Client: A run of three arginines stands out in this site, with the middle one flanked by positive charge on both sides. It belongs to the target, a betaproteobacterial [ribosomal protein bS18]-alanine N-acetyltransferase.

The target sequence is: MQALAFAPMREEDLDWVSAREAELHAHPWSRGNFADSLASGYDAWVLTCDGVSAGYAIVMNVLDEAHLLDIGIVAALQGRGLAMRFLDWLAEGAKARGACDFYLEVRPSNAAALRLYARSGFVEIGRRRGYYPAADGREDAIVMRRTL

My starting minibinder, 63 residues long, is: NKDEDDFADEYYKSIKKKLKILIKQLEAQLKANAGEDEDSEENKKIRRRIKALKQRLEYYENR

Predicted structure:
Amino acid sequence: MQALAFAPMREEDLDWVSAREAELHAHPWSRGNFADSLASGYDAWVLTCDGVSAGYAIVMNVLDEAHLLDIGIVAALQGRGLAMRFLDWLAEGAKARGACDFYLEVRPSNAAALRLYARSGFVEIGRRRGYYPAADGREDAIVMRRTL
Amino acid sequence: NKDEDDFADEYYKSIKKKLKILIKQLEAQLKANAGEDEDSEENKKIRRRIKALKQRLEYYENR
Repeated sequence: MQALAFAPMREEDLDWVSAREAELHAHPWSRGNFADSLASGYDAWVLTCDGVSAGYAIVMNVLDEAHLLDIGIVAALQGRGLAMRFLDWLAEGAKARGACDFYLEVRPSNAAALRLYARSGFVEIGRRRGYYPAADGREDAIVMRRTL
Repeated sequence: NKDEDDFADEYYKSIKKKLKILIKQLEAQLKANAGEDEDSEENKKIRRRIKALKQRLEYYENR
């Protein structure tokens, strides 16, 4: 049985989060970006699974909307449904705080994330041409929404 | 796809507008707190939040 716990991200988590972010993403957030998120009142969370640090997420709350800015699950713990459970927990929290919609942006080339978000109740609502940097130019962003 | 581009355009216009509204609300809260302890933990948190939201607004404006 996998016991999940969710805790506010703290400054003592930043070295761990930054290291995992660098391992998981081609265009990682900096440690300073995570530090600013803590100071700014973004919802920053750490996930533990059976007592072990398993992931992290950053959510920006703007009026009646929530925006998933970043999420990561440690590589060794991927494929166990942890990201979907984390997203559901974040969505329930956003709804409790009054959000009507939960948004994110994702690269079309990130097939795994697209499948995860679709299974997690997000639907594509549009694409922003050339949103992301890429090695040979720009890559579009797919904008996705989950109604809360 | 033109319809998808239109929806994305409206999404980004909307989030930028909502960010500006939230920033103005927080700035008004600081102004309403004028004459109180400017170094209070509450006012420090509001200033940091405004800074981060302005950085996020700039991020969207440059995309």

Consultant: Helix 1 of the binder lies across the target's strands, including those arginines, R127 to R129, while helix 2 runs from the target's A39 toward Y131. Every structure and binding verdict here comes from modeling, not measurement. Each round is compared with the reference, the best design so far, and substitutions carry forward only when it is replaced.

Client: Would E4R+A8L+R49M hurt how this binder sticks to the target?

Consultant: Yes, it's predicted to hurt badly. In helix 1, the binder's E4 sits near the target's like-charged E124, and A8 fits against R127 and R128. In helix 2, R49 touches the target's S40. None of the replacements holds a contact. The binder shifts, and its Y11 and Y12 lose interactions with the target's E105. Leucine may be too bulky where alanine fits, though the substitutions can't be judged separately.

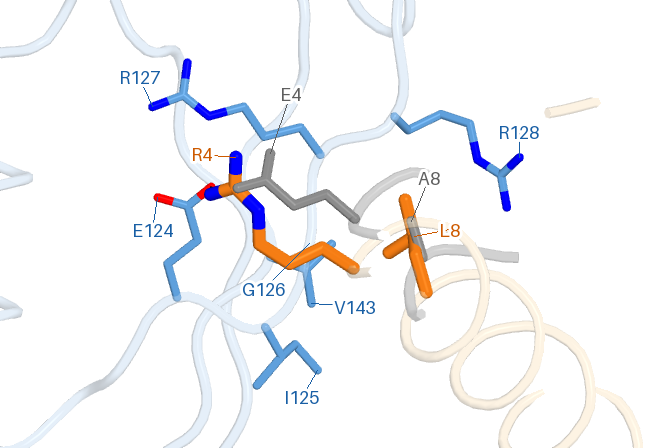
A8L and E4R beside target E124 to R128 and V143, with old side chains gray, new ones orange and target residues blue. Each close-up shows one of several predicted models, with close polar atoms joined by dashes; the description keeps to bonds found in a majority of the models.

Client: Is binding gained or reduced with E4Q+Q25T+R48K?

Consultant: Reduced, in the prediction. The binder's R48 rests on the target's A39 and hydrogen-bonds to its backbone, which lysine fails to do. Q25 only grazes the target's L63, and T25 loses even that. Q4 removes the charge clash with E124 but finds no partner, and the binder settles differently.

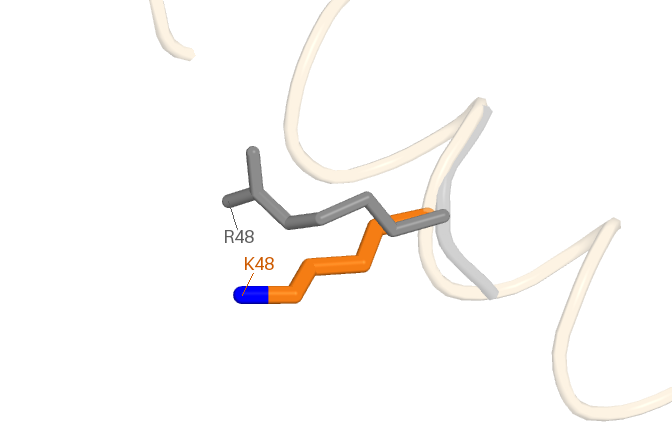
R48K, with the old binder laid onto the new pose and no target residue near enough to draw.

Client: Is the Y11F+I15L+A52M variant predicted to strengthen or weaken binding?

Consultant: Predicted to strengthen it, so this becomes the reference. The binder's F11 gives up tyrosine's hydrogen bonds to the target's H67 and E105, but its ring still lies against H67, Y103 and V143. L15 keeps H67 and lets go of V62. On helix 2, A52 touches only the target's S40, whereas the longer M52 also reaches D36 and Y42. That extra coverage may contribute, and the hydroxyl at 11 appears dispensable in this combination.

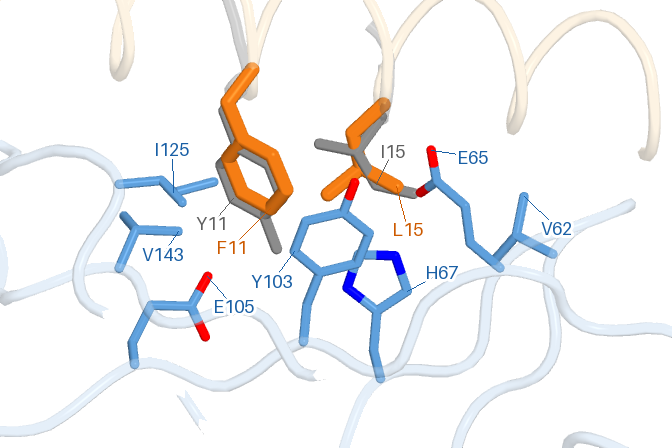
Y11F and I15L among target V62, H67, Y103, E105 and V143.

Client: Does F7L+R48H+R56F render the binder less effective?

Consultant: Yes, it's expected to be less effective. The binder's F7 brushes the target's I125 and G126, and leucine brushes only I125. H48 adds S40 to the A39 contact, and F56 adds Y42 to arginine's contacts with M60 and L69. However, the binder's Y59 loses its hydrogen bond to the target's Y131. That might offset the added packing, but the contacts give no clear explanation.

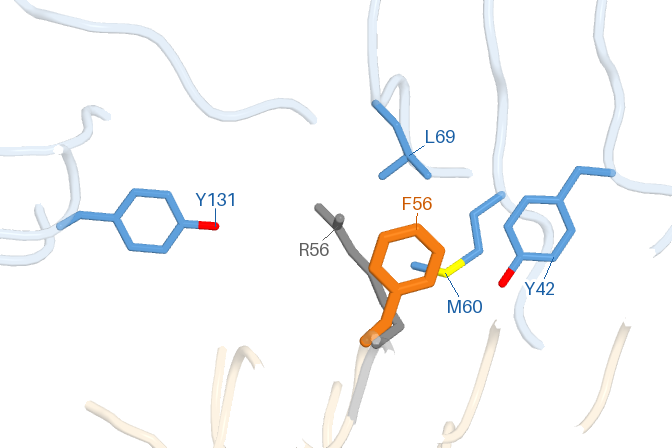
R56F near target Y42, M60, L69 and Y131.

Client: Suppose I introduce E4L+R49H+N62A. What happens to binding?

Consultant: Predicted binding increases, and these join the reference. The binder's E4 has by now a salt bridge to the target's R127, yet still sits near the negative E124. L4 gives up both, settling against G126 and forming a backbone-to-backbone hydrogen bond with R127. H49 touches the target's G41 instead of S40, position 62 has no stable contact either way, and the binder's R63 loses a backbone hydrogen bond to R128. A closer fit along the strand is a plausible cause, although nothing isolates it.

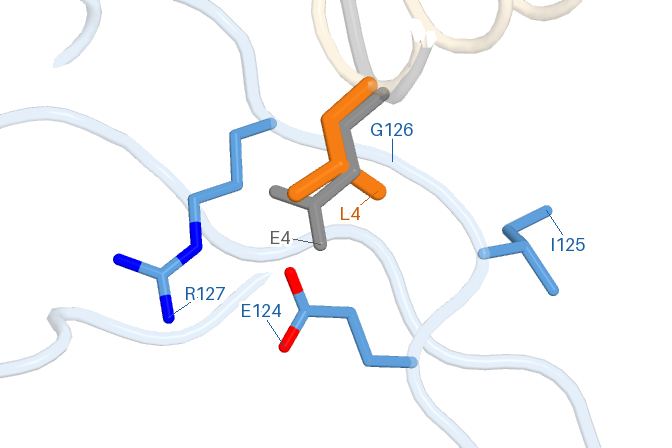
E4L alongside target E124, I125, G126 and R127.

Client: Would K45M+R48I+R56K hurt binding?

Consultant: Yes, it's predicted to. All are in helix 2. Position 45 skims the target's A39 and S40 before and after, I48 keeps A39 and adds S40, and K56 lies on M60 and L69 just as arginine does. These contacts don't explain the drop.

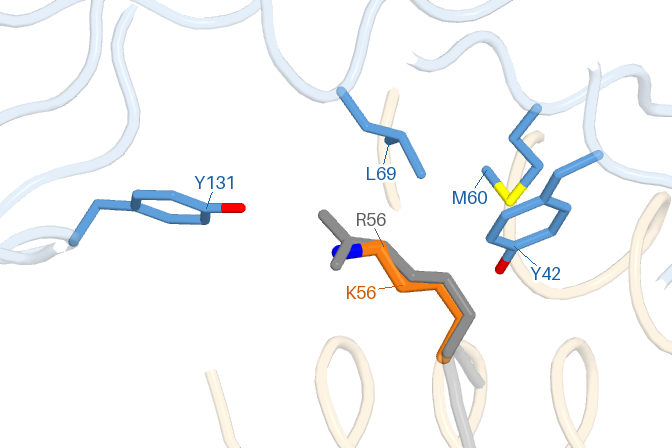
R56K beside target Y42, M60, L69 and Y131.

Client: Is binding gained or reduced with A8M+F11L+L15P?

Consultant: Sharply reduced in the model, which finds no reliable placement for the binder. In the reference, its A8 meets the target's R127, F11 covers H67, Y103 and V143, and L15 meets H67. Proline lacks the backbone NH a helix needs, so it may disrupt helix 1. Enlarging position 8 and removing the ring at 11 could add to the damage.

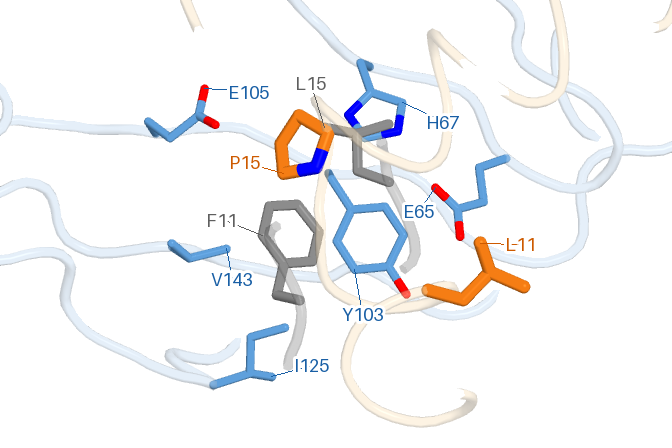
F11L and L15P laid onto the earlier pose, near target H67, Y103, E105 and V143.

Client: Should D5N+Y59A+R63K strengthen or weaken binding?

Consultant: It's predicted to weaken it. The binder's D5 forms a salt bridge with the target's R129, while neutral N5 only brushes R127 and R129. The D9 bridge to R128 also goes. Y59 rests on the target's Y131, which alanine no longer holds. At the binder's tail, K63 keeps Y131 and avoids arginine's closeness to the positive R138, but that apparently doesn't repay the lost charge pairing and ring contact.

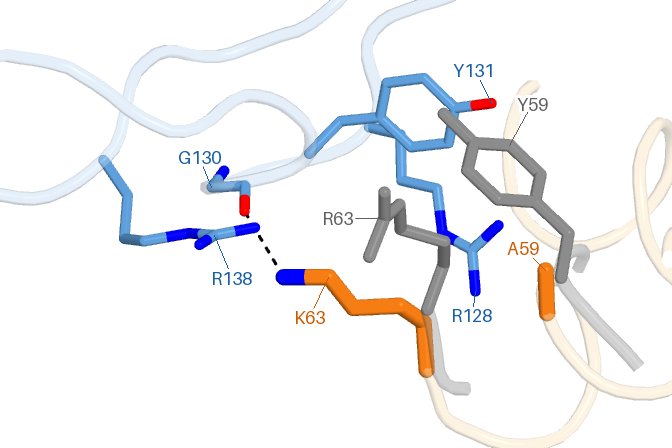
R63K and Y59A near target R128, Y131 and R138.

Client: Does M52D+Y59W+R63Y make the binder less effective?

Consultant: Yes, according to the prediction. The binder's D52 hydrogen-bonds to the target's Y42 but loses methionine's contact with D36. W59 stays on Y131, while Y63 leaves it and hydrogen-bonds to R138 and, through its backbone, R128. The binder's H49 and R56 also engage Y42, but L53 comes off M60 and R56 off L69. The new hydrogen bonds seem a poor exchange for that nonpolar packing.

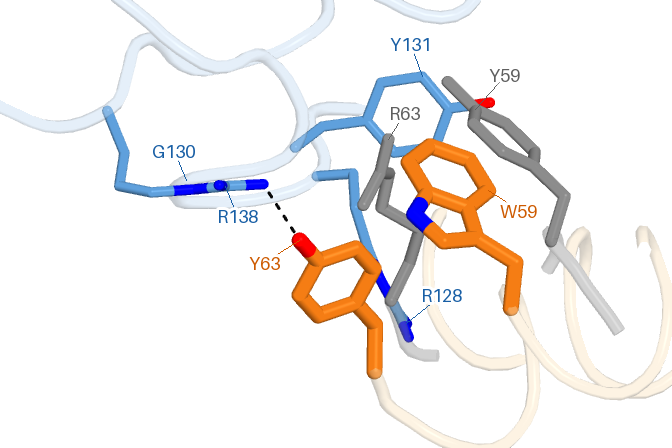
R63Y and Y59W around target R128, Y131 and R138.

Client: What happens to binding if I introduce D9A+F11M+Y12R?

Consultant: Predicted binding decreases steeply. A9 cannot keep aspartate's salt bridge to the target's R128. The binder's Y12 normally hydrogen-bonds to E105 and nestles among E105, R128, Y131 and V143, next to F11. With both rings gone, the binder moves, leaving M11 grazing the target's H27, W29 and N33, and R12 grazing N33. Removing an acid while adding an arginine probably suits this arginine-rich patch poorly too.

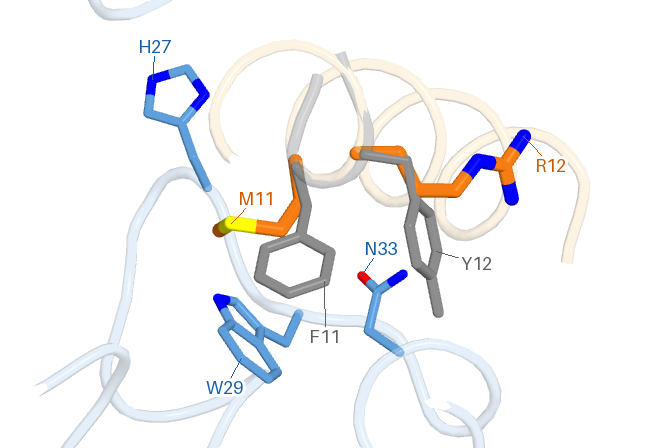
F11M and Y12R near target H27, W29 and N33, with the old binder laid onto the new pose.

Client: Would D5N+F7L+A8Q hurt how it sticks?

Consultant: Yes, the prediction is that it hurts. The binder's D5, F7 and A8 engage the target's R129, I125 and R127 respectively, and none of their replacements keeps a lasting contact. L4 also loses its hold on G126 and R127, and D9 its bridge to R128. The start of helix 1 seems to come loose, and R48 gaining the target's S40 doesn't make up for it.

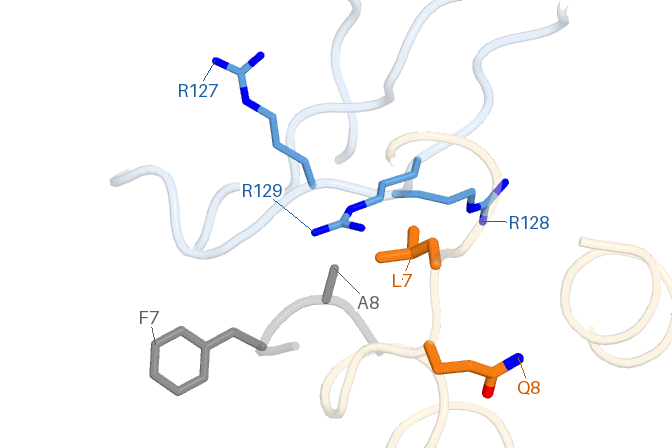
A8Q and F7L by target R127, R128 and R129, with the old binder laid onto the new pose.

Client: Is binding gained or reduced with D9E+L15S+L53Q?

Consultant: Greatly reduced, by prediction, with no trustworthy bound arrangement. E9 preserves the charge that pairs with the target's R128 but lengthens the side chain. The binder's L15 and L53, which lie against H67 and M60, both turn polar. Losing nonpolar surface on both helices could undermine the interface or the fold itself.

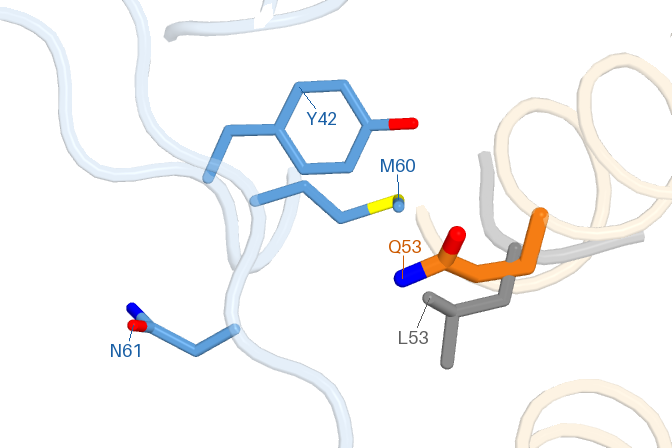
L53Q beside target Y42, M60 and N61.

Client: Is A8S+L15P+R63K predicted to strengthen or weaken binding?

Consultant: Predicted to weaken it severely, and again the binder can't be placed with confidence. The substitutions affect its contacts with the target's R127, H67 and Y131 respectively. Serine and lysine are modest changes, so proline in mid-helix is the likeliest culprit, though it never appears alone.

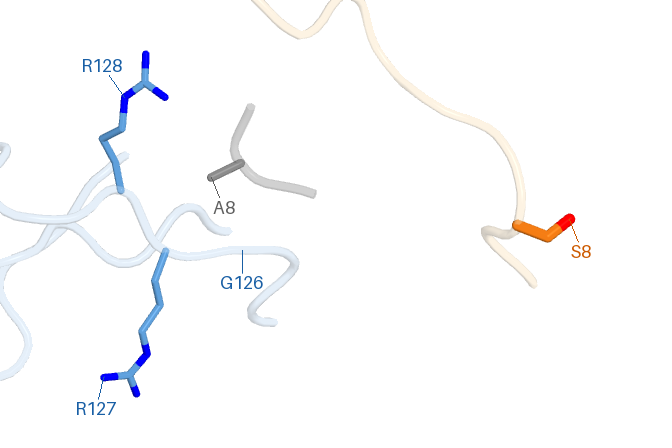
A8S laid onto the earlier pose, next to target G126, R127 and R128.

Client: Does M52A+Y59R+R63N leave the binder less effective?

Consultant: Yes, less effective in the model. A52 merely skims the target's S40 and Y42, where methionine lies against D36 and Y42. R59 hardly reaches Y131, although N63 touches both it and R128. The binder's Y12 also loses Y131, and D9 its salt bridge. Thinner coverage of both target tyrosines may be the cost.

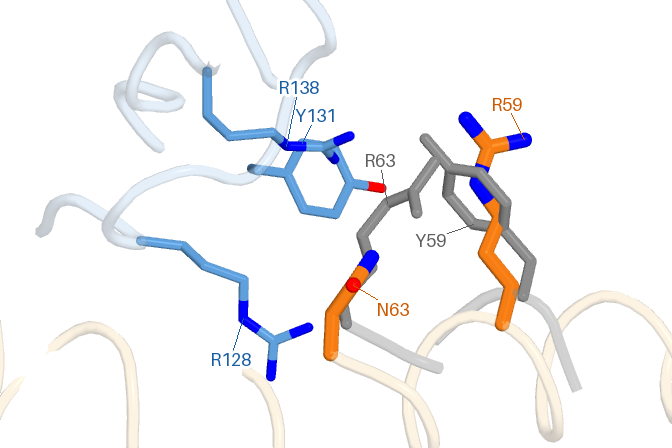
R63N and Y59R near target R128, Y131 and R138.

Client: Say I introduce Y12E+L19V+Y59R. What happens to binding?

Consultant: Predicted binding falls a long way. The binder's E12 forms a salt bridge with the target's R128, but D9 loses its own, and tyrosine's packing and hydrogen bond to E105 disappear. L4's backbone bond goes too. V19 still touches V62, and R59 rests on and hydrogen-bonds to Y131. That points toward position 12, where a charge seems unable to replace a well-enclosed ring.

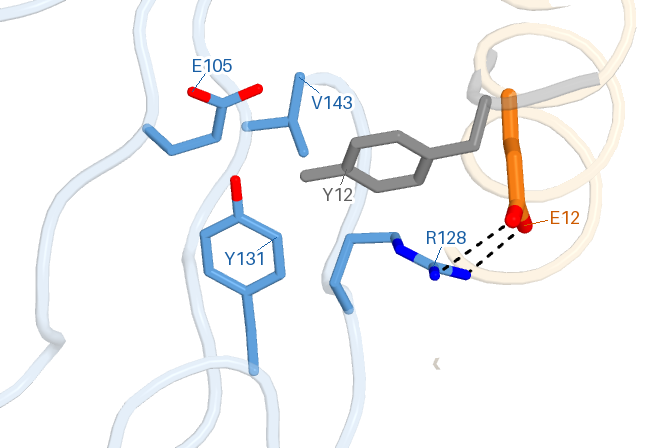
Y12E among target E105, R128, Y131 and V143.

Client: Would F11W+K18L+Y59I hurt binding?

Consultant: Yes, it's predicted to hurt greatly, and no dependable pose emerges. The binder's K18 lies along the target's L63 and E65 and forms salt bridges with D64 and E65, which leucine cannot do. Tryptophan may overfill F11's space by H67, Y103 and V143, and I59 removes the ring facing Y131. Any of these could contribute.

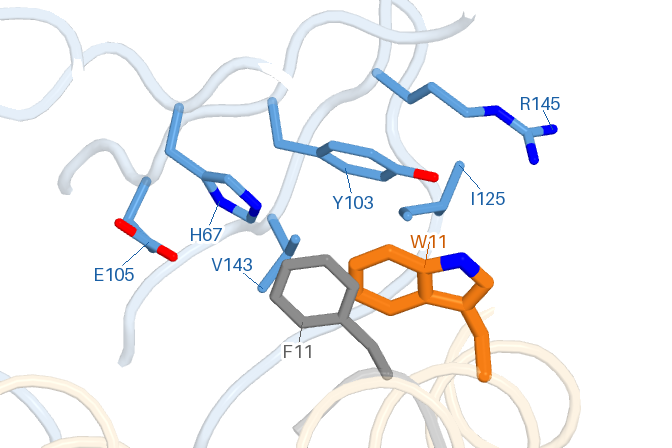
F11W beside target H67, Y103, E105 and V143.

Client: Is binding gained or reduced with L4P+R56E+Y59R?

Consultant: Reduced, the model says. The binder's P4 only grazes the target's I125 to R127, without leucine's backbone hydrogen bond. The shorter E56 keeps M60 but loses L69, while R59 touches and hydrogen-bonds to Y131. Helix 2 gains contacts around S40 and Y42, but the binder's Y12 and R63 leave Y131, and the D9 bridge breaks. The losses apparently outweigh the gains.

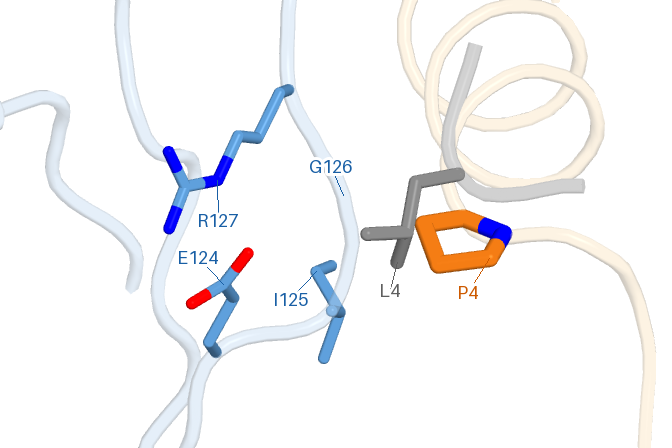
L4P along target E124, I125, G126 and R127.

Client: Would D5I+A8S+M52D strengthen or weaken binding?

Consultant: It's predicted to weaken it considerably. The binder's I5 touches the target's R129 but cannot form a salt bridge. S8 adds G126 and a hydrogen bond to R127's backbone, and D52 hydrogen-bonds to Y42 while losing D36. The binder shifts, with D9 losing R128, Y12 losing Y131 and H49 losing G41. Once more, added hydrogen bonds don't seem to compensate.

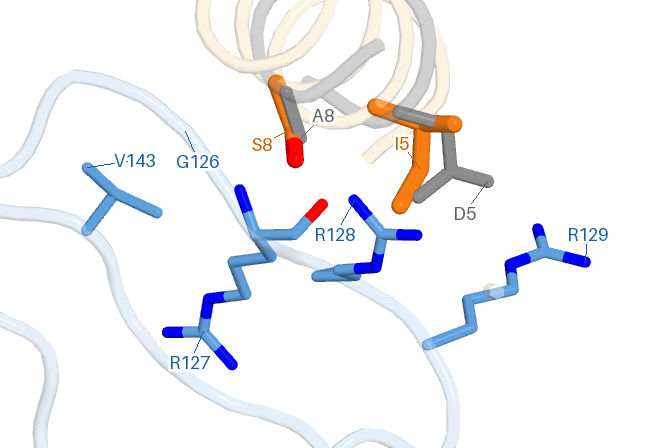
A8S and D5I near target G126 to R129 and V143.

Client: Which design comes out best overall?

Consultant: The reference carrying E4L+Y11F+I15L+R49H+A52M+N62A. It has a confidently modeled interface and is predicted to bind better than the start.

Its sequence is: NKDLDDFADEFYKSLKKKLKILIKQLEAQLKANAGEDEDSEENKKIRRHIKMLKQRLEYYEAR

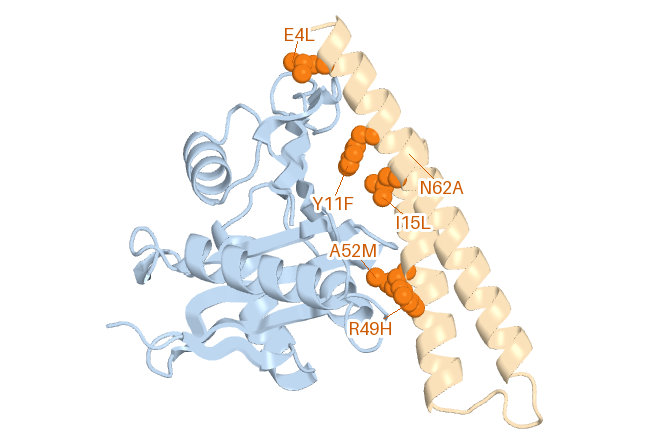
The final complex, with the target pale blue, the binder pale orange and side chains that differ from the start as orange spheres.

Client: So what does this target want from a binder?

Consultant: The predictions favor an unbroken helix 1 with aromatics at its center: F11 against the target's H67, Y103 and V143, and Y12 bonded to E105. Around them, they favor L4 and F7 along the I125 to R127 strand, a small A8, and nonpolar residues at 15, 19, 21 and 22 over H67, V62 and L63. Charges should be complementary, with the binder's D5 and D9 facing R129 and R128, and K18 facing D64 and E65.

On helix 2, they favor M52 reaching the target's Y42, L53 and R56 covering M60, and Y59 on Y131. They disfavor proline in helix 1, bulk at 8, charged replacements for Y12, and trading nonpolar packing for scattered hydrogen bonds. Since substitutions always come in groups, each preference for a single position remains an inference.